# Editing a minibinder against aldose 1-epimerase

Our target is aldose 1-epimerase from Pentapetalae, possibly just one domain of it.

Target sequence: MEAVPKNKPTPISLAQHTYWNLGGHKSGNILDHLVQLSASRITPVDENSIPTGELLPVKGTPFDFTSEKKVGISIGEVGIGYDHNYVLLEYSGQEKSGLNHAAKVKEPSSGRVLNLWTDAPGVQFYTEGAVYGKHSGLCLETQGFPNAINQPNFPSIVVQPGEKYKHSMLFEFSVE

Starting binder sequence: MRIEFRGPDGSYGTASVEDGRLVLELNLTRDGREFLRRFFRAALDFLADVSPELAELFREFFRPAS

Computed backbone of the complex, before any changes:
Amino acid sequence: MEAVPKNKPTPISLAQHTYWNLGGHKSGNILDHLVQLSASRITPVDENSIPTGELLPVKGTPFDFTSEKKVGISIGEVGIGYDHNYVLLEYSGQEKSGLNHAAKVKEPSSGRVLNLWTDAPGVQFYTEGAVYGKHSGLCLETQGFPNAINQPNFPSIVVQPGEKYKHSMLFEFSVE
Amino acid sequence: MRIEFRGPDGSYGTASVEDGRLVLELNLTRDGREFLRRFFRAALDFLADVSPELAELFREFFRPAS
């Protein structure tokens, strides 16, 4: 496996995120995809996109994906689109292989479904911007909370001596 | 059908196809964002050998770095 010389970890690196369009890349935008996130809160950010330390409930807001809904329904109320870390429930009732459920995405015309499980405390939900066309794909990146090193109330991202870093993800693709 | 992906530190993931479901499991022992793309490329290679139809479908879902 060949090591490639490193480019800056900057907007170019962010443009290399894995993104999904379950209708296929030629199908247009993902605004009609149905999304359910196993999360009741987000970690809001300041003007520099730095999490403030707050855990903001999503109920009654455009960020609420606790029940399945189309990406496009409230996206006009979210600036240029979703780009937020969702706080995953510690117990979703939907465990698989010892992992908790993070997200379900369904493309309704084809019935194609992606389900994601993880042991991470958060998932970044990002609706792709101008790189491939506005809202042409979505990203679901399971992660430790951004800025956790500076936020004592966030789950620790520090690996102690004798501990091993572990991040597990399970992706299930099916048709309903 | 199941395949295991191994690296220097042992298994880091699996891909399986059962009853029309594609299941990809990834177990990272270090910060794995950069390895996620490598894992999905290896999964595409596996699917190309086992189910060209699923490989083509999965390739349409997943866009690698431009």
């Amino acid at each position: 496996m060949e090591a490639v010389p490193k480019n800056k970890p900057t907007p170019i690196s962010l443009a290399q995120h894995t993104y999904w369009n379950l209708g296929g890349h030629k199908s247009g935008n993902i605004l009609d995809h149905l999304v359910q996130l196993s999360a009741s809160r987000i970690t809001p950010v300041d003007e520099n996109s730095i999490p403030t330390g707050e855990l903001l409930p999503v109920k009654g807001t455009p960020f609420d994906f606790t029940s399945e809904k189309k990406v496009g329904i409230s996206i006009g109320e979210v600036g240029i689109g979703y780009d937020h870390n969702y706080v995953l429930l510690e117990y979703s009732g939907q465990e698989k292989s010892g992992l908790n459920h993070a997200a379900k995405v369904k493309e309704p015309s084809s019935g194609r479904v992606l389900n994601l499980w993880t042991d991470a405390p958060g998932v970044q939900f990002y609706t792709e911007g101008a790189v491939y066309g506005k809202h042409s794909g979505l990203c679901l990146e399971t992660q430790g909370f951004p800025n956790a090193i500076n936020q004592p109330n966030f789950p620790s991202i520090v690996v102690q001596p004798g501990e091993k870093y572990k991040h597990s993800m399970l992706f299930e693709f099916s048709v309903e | 059908m199941r395949i295991e992906f191994r690296g220097p530190d042992g298994s880091y993931g699996t891909a399986s196809v059962e009853d029309g479901r594609l299941v990809l499991e990834l177990n990272l022992t270090r910060d794995g964002r950069e390895f996620l793309r490598r894992f999905f490329r290896a999964a595409l290679d596996f699917l190309a050998d086992v189910s060209p139809e699923l490989a083509e479908l999965f390739r349409e879902f997943f866009r690698p770095a431009s």

Every structure and binding outcome here is a computed prediction, not a measurement.

## 1. Position 61

We begin with F to I at position 61, in the binder's fourth strand. The phenylalanine rests against the target's W20, L22, R112 and F173, and its backbone hydrogen-bonds to the target's N21.

Versus the starting design, this edit is predicted to bind better, and it becomes our baseline. Isoleucine keeps the backbone bond and touches the target's N21, L22 and F173, while the binder's D31 picks up the target's Y165. Branching at the beta carbon suits a strand, which may explain the gain.

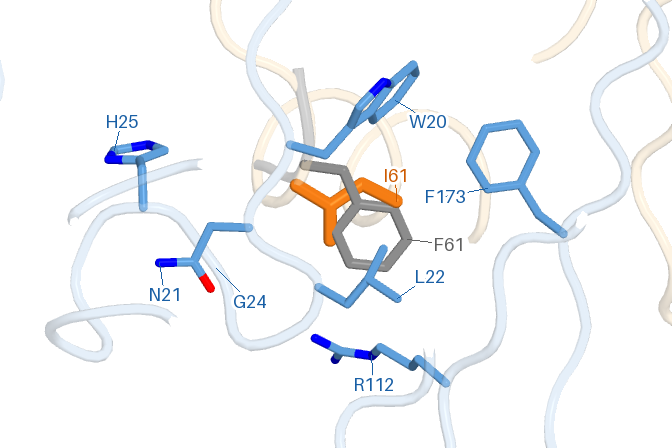
F to I at position 61 near the target's W20, N21, L22 and F173, with the old side chain gray, the new one orange and target residues blue. Each close-up shows one of several predicted models, with close polar atoms joined by dashes; only those that persist from model to model count as bonds in the text.

## 2. Position 40

Next comes F to I at position 40, in the binder's first helix, where the ring meets the target's W20 and F171.

Under this edit, predicted affinity for the target goes down, so F40 stays. Isoleucine makes no lasting contact with the target, probably because it is too short to reach those aromatic rings from the helix.

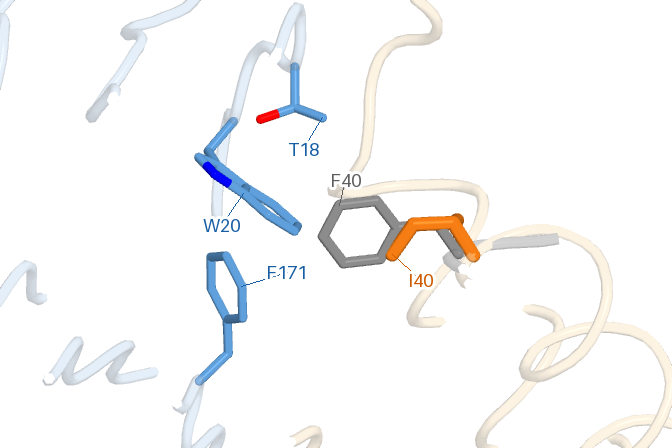
F to I at position 40, with the target's T18, W20 and F171.

## 3. Position 28

Now take L to G at position 28, in the binder's third strand. The leucine shares a backbone hydrogen bond with the target's H167 and leans on H167 and M169.

The modelled affinity of this binder moves downward, and we keep L28. The backbone bond survives, but the side-chain packing is gone. Glycine likely leaves the target's M169 less covered, and its flexibility may loosen the strand.

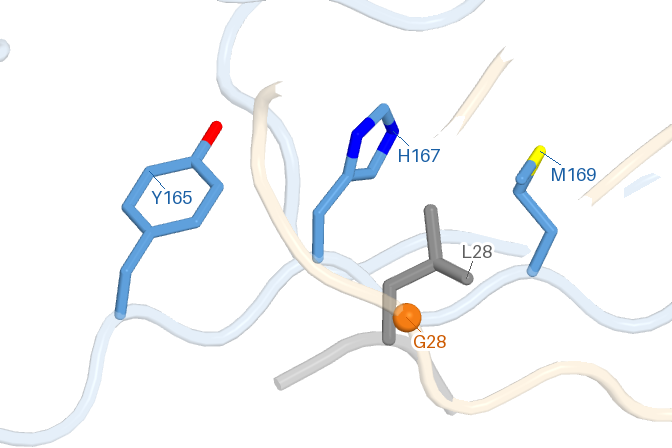
L to G at position 28, with the target's Y165, H167 and M169.

## 4. Position 40

We return to the binder's phenylalanine beside the target's W20 and F171, with F to H at position 40.

Versus the baseline, this edit is predicted to bind far worse, and it is dropped. No reliable bound arrangement emerges, so we have no new contacts to read. Histidine is aromatic but smaller and more polar. Taken with the isoleucine result, this suggests the site needs both size and hydrophobicity.

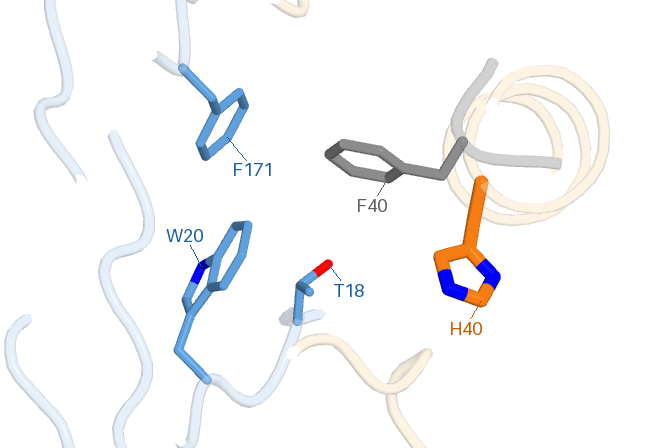
F to H at position 40, with the target's T18, W20 and F171.

## 5. Position 22

Here the edit is L to R at position 22, in the binder's third strand. This leucine engages the target's F173 through both a backbone hydrogen bond and side-chain packing.

Computed affinity for the target goes down sharply, so the leucine remains. The model cannot place this binder with confidence. A plausible reason is that arginine brings a charge into a hydrophobic spot with nothing to balance it.

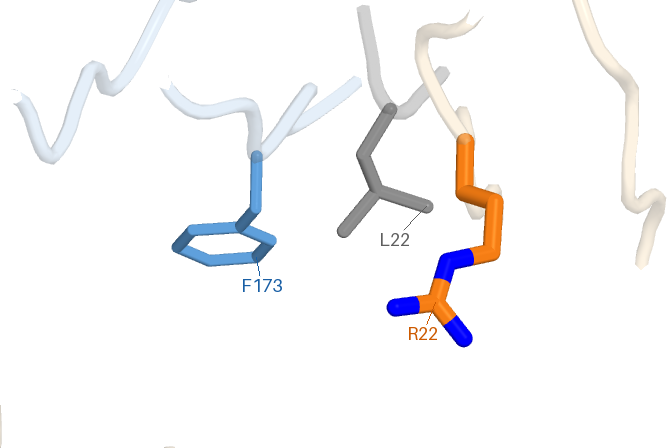
L to R at position 22, with the target's F173.

## 6. Position 65

Let's look at the binder's tail, with A to V at position 65. The alanine touches the target's Q16 and H17 and forms a backbone hydrogen bond with H17.

Under this edit, predicted affinity hardly moves, and the baseline stands. Valine keeps the H17 interactions but leaves Q16, and a salt bridge from the binder's R33 to the target's E141 disappears. Extra bulk seems to buy little in this loop.

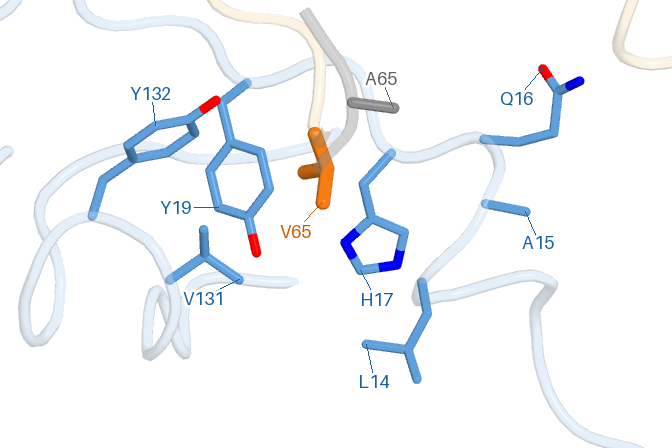
A to V at position 65, with target residues including Q16, H17 and Y19.

## 7. Positions 23 and 27

This trial pairs V to I at position 23 with N to T at position 27, both in the binder's third strand. The valine sits against the target's L170, and the asparagine hydrogen-bonds to the target's S168.

Versus the baseline, the pair is predicted to bind better, and both edits are carried forward. I23 still meets L170, while T27 keeps the S168 bond and also touches the target's K166. The binder's E25, L26 and I61 gain contacts with the target's S97, F171 and W20, respectively, though its D31 loses the target's Y165. Threonine favors strands more than asparagine does, which could help, but this trial cannot separate the edits.

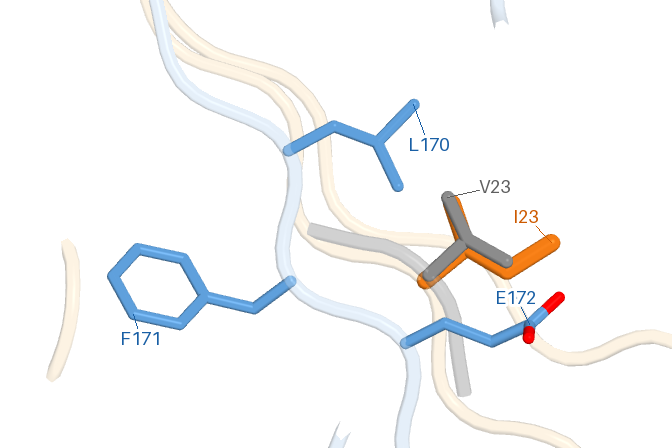
V to I at position 23, with the target's L170, F171 and E172.

## 8. Position 24

In the middle of that strand, consider L to A at position 24. The leucine lies against the target's F171 and F173, and its backbone pairs with F171.

Expected affinity for the target goes down, so we retain L24. Alanine preserves the backbone bond but reaches neither ring, and the binder's I61 also loses the target's W20. The smaller side chain probably leaves a gap in the hydrophobic center of the interface.

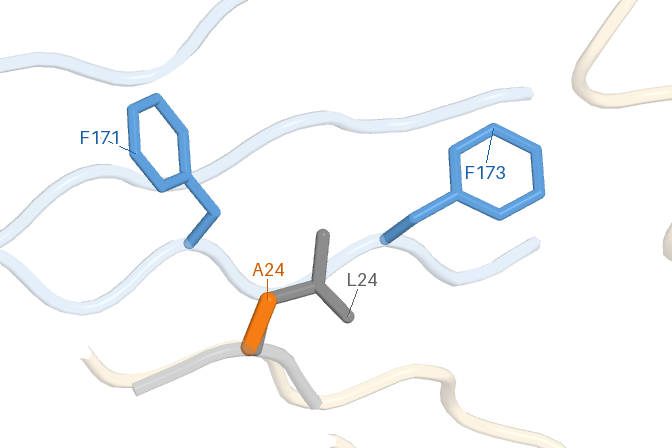
L to A at position 24, with the target's F171 and F173.

## 9. Positions 64 and 65

Now we combine P to V at position 64 with A to N at position 65. The proline's backbone hydrogen-bonds to the target's Y132. The alanine pairs with the backbone of the target's H17 and touches H17 and Y19.

The computed affinity of this binder is essentially unchanged, and neither edit is kept. V64 loses the Y132 bond and only grazes the target's H17 and T18, while N65 keeps the backbone bond and the Y19 contact. The target's F173 trades the binder's L24 and F58 for its L57. The tail appears tolerant, although opposing effects could be cancelling.

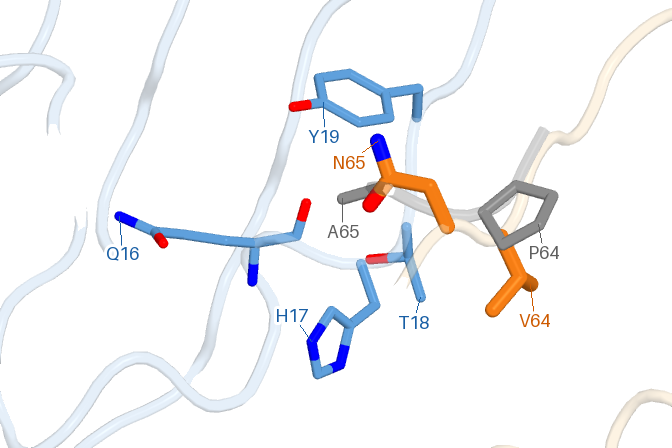
P to V at position 64 and A to N at position 65, with the target's Q16, H17, T18 and Y19.

## 10. Position 60

In the binder's second helix, we have E to S at position 60. The glutamate forms a salt bridge with the target's R112 and a backbone hydrogen bond with the target's H25.

Versus the baseline, this edit is predicted to bind about equally well, so E60 stays. Serine keeps the backbone bond and gives up the salt bridge, which suggests that this charge pair contributes little.

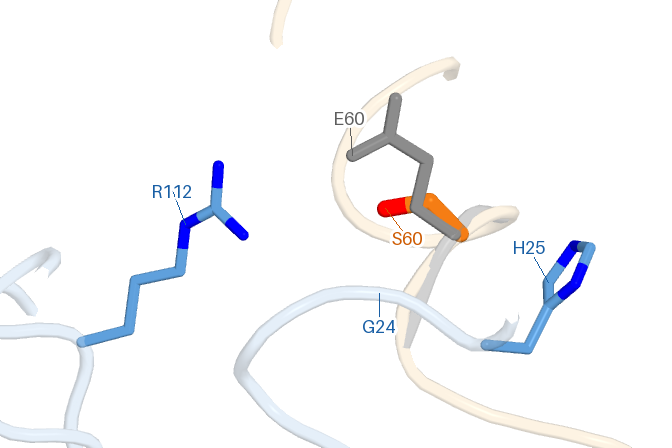
E to S at position 60, with the target's G24, H25 and R112.

## 11. Positions 26 and 65

Next are L to M at position 26 and A to L at position 65. The binder's L26 pairs with the backbone of the target's M169 and nestles against M169 and F171. Its A65 meets the target's H17 and Y19.

Under these edits, predicted affinity holds steady, and the baseline is unchanged. Methionine reproduces the leucine's contacts, and L65 extends to the target's V131 and Y132. Meanwhile, the binder's L24 loses the target's F171. Gains and losses may offset, but a wider footprint at the tail brings no evident benefit.

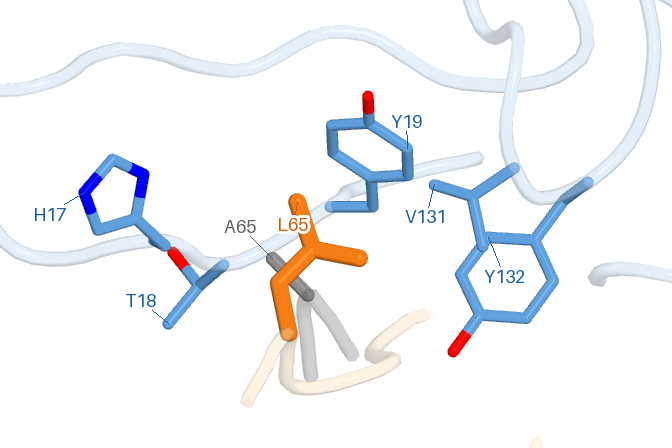
A to L at position 65, with the target's H17, Y19, V131 and Y132.

## 12. Position 62

Back in the binder's fourth strand, take F to R at position 62. The ring lies against the target's T18 and W20.

The modelled affinity of this binder moves upward, and R62 joins the baseline. Arginine touches the same residues, and the only addition is a like-charge approach between the binder's R21 and the target's K96, so the contacts don't explain the gain. Perhaps arginine's long stem covers W20 while its charged tip stays in water.

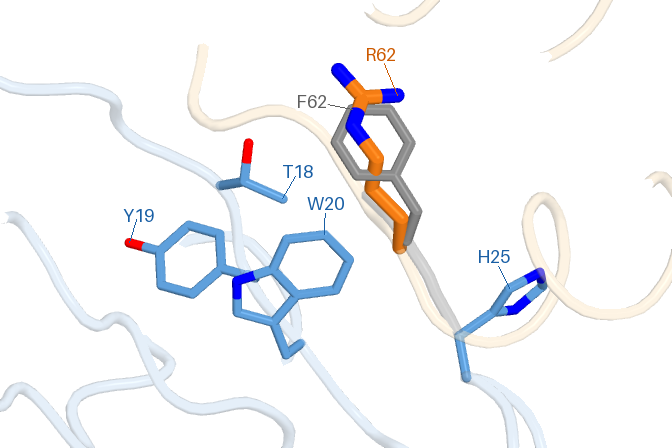
F to R at position 62, with the target's T18, Y19, W20 and H25.

## 13. Position 24

With R62 in place, we revisit L to A at position 24, where the leucine still contacts the target's F171 and F173.

Versus the baseline, this edit is predicted to bind far worse, and L24 stays. Again only the backbone bond to F171 remains. Losses in both backgrounds suggest that strand pairing cannot make up for the missing side chain.

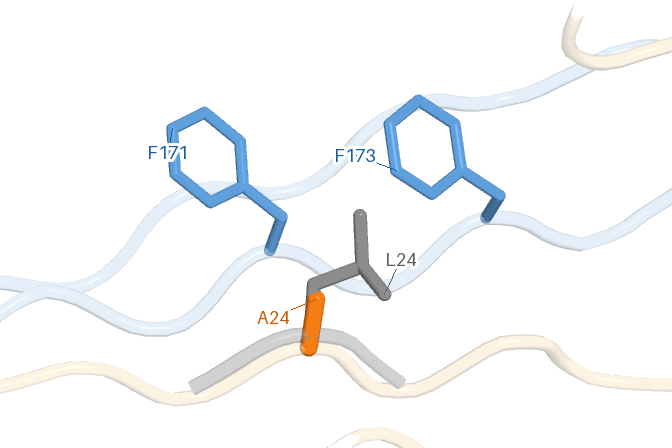
L to A at position 24, with the target's F171 and F173.

## 14. Position 60

Now comes E to D at position 60. In the current baseline, the glutamate's only contact is its backbone hydrogen bond with the target's H25.

Computed affinity for the target stays about level, so we keep E60. Aspartate adds a hydrogen bond to H25 and a salt bridge to the target's R112, while the binder's A65 loses its backbone bond to the target's H17. As with serine, the salt bridge seems to matter little.

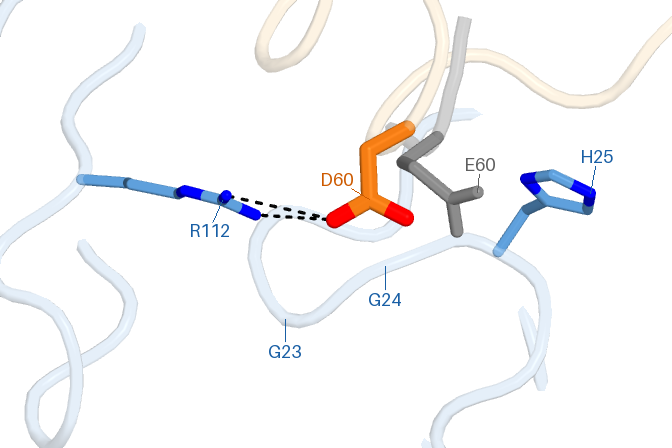
E to D at position 60, with the target's G23, G24, H25 and R112.

## 15. Position 23

Here, I to V at position 23 restores the binder's original residue. The isoleucine rests on the target's L170.

Under this edit, predicted affinity barely moves, and I23 remains. Valine makes the same contact. This points to threonine at position 27 as the likelier source of the gain in trial 7, although the background now includes R62.

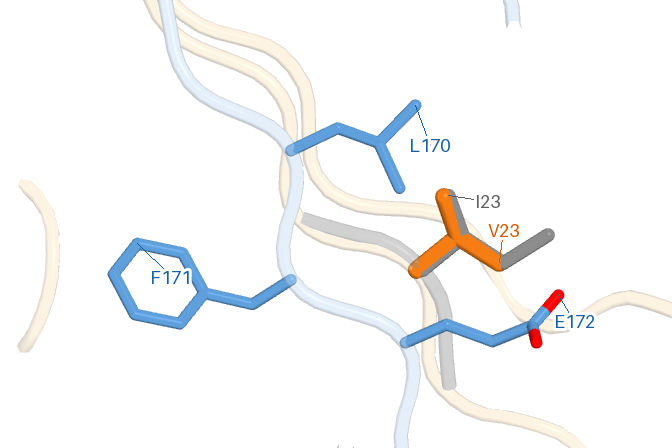
I to V at position 23, with the target's L170, F171 and E172.

## 16. Position 58

We turn to F to I at position 58, in the binder's second helix. The ring touches the target's W20 and F173.

Versus the baseline, this edit is predicted to bind worse, so F58 is retained. Isoleucine holds on to F173 but loses W20, probably because it is too short to span them.

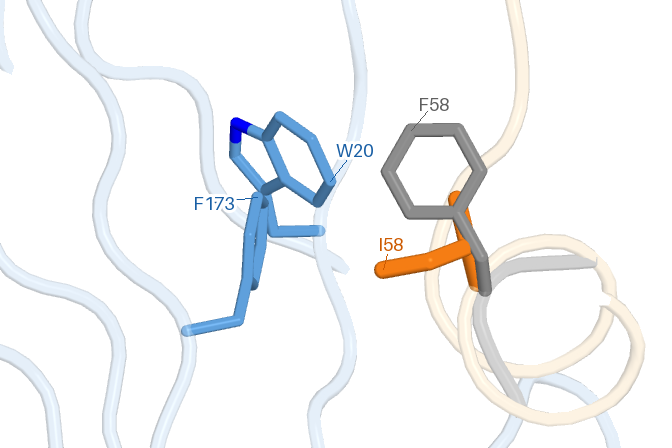
F to I at position 58, with the target's W20 and F173.

## What the predictions favor

The best design is the one from trial 12, with I23, T27, I61 and R62. It is predicted to bind far better than the start, with a confidently modelled interface.

Final binder sequence: MRIEFRGPDGSYGTASVEDGRLILELTLTRDGREFLRRFFRAALDFLADVSPELAELFREIRRPAS

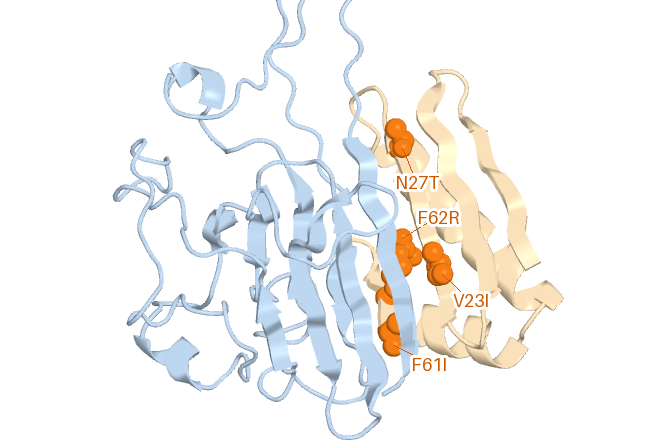
The whole final complex, with the target pale blue, the binder pale orange and side chains that differ from the start as orange spheres.

So what does this target want? The predictions favor a binder that pairs one strand with the target's H167 to F173 and another with its Y19 to N21, and fills the hydrophobic surface formed by the target's W20, M169, F171 and F173.

On the binder, that means leucine-sized hydrophobic side chains at positions 22, 24 and 28, and large nonpolar rings at positions 40 and 58. Isoleucine at 61 and arginine at 62 are each favored over phenylalanine. Threonine is probably preferred at 27, while valine and isoleucine both serve at 23. Positions 60, 64 and 65 look permissive, and added salt bridges or tail contacts bring no clear predicted gain.

Avoid shrinking the side chains at 24, 28, 40 and 58, and avoid a charge at 22 or a polar ring at 40. In these models, backbone pairing needs well-fitted hydrophobic packing beside it.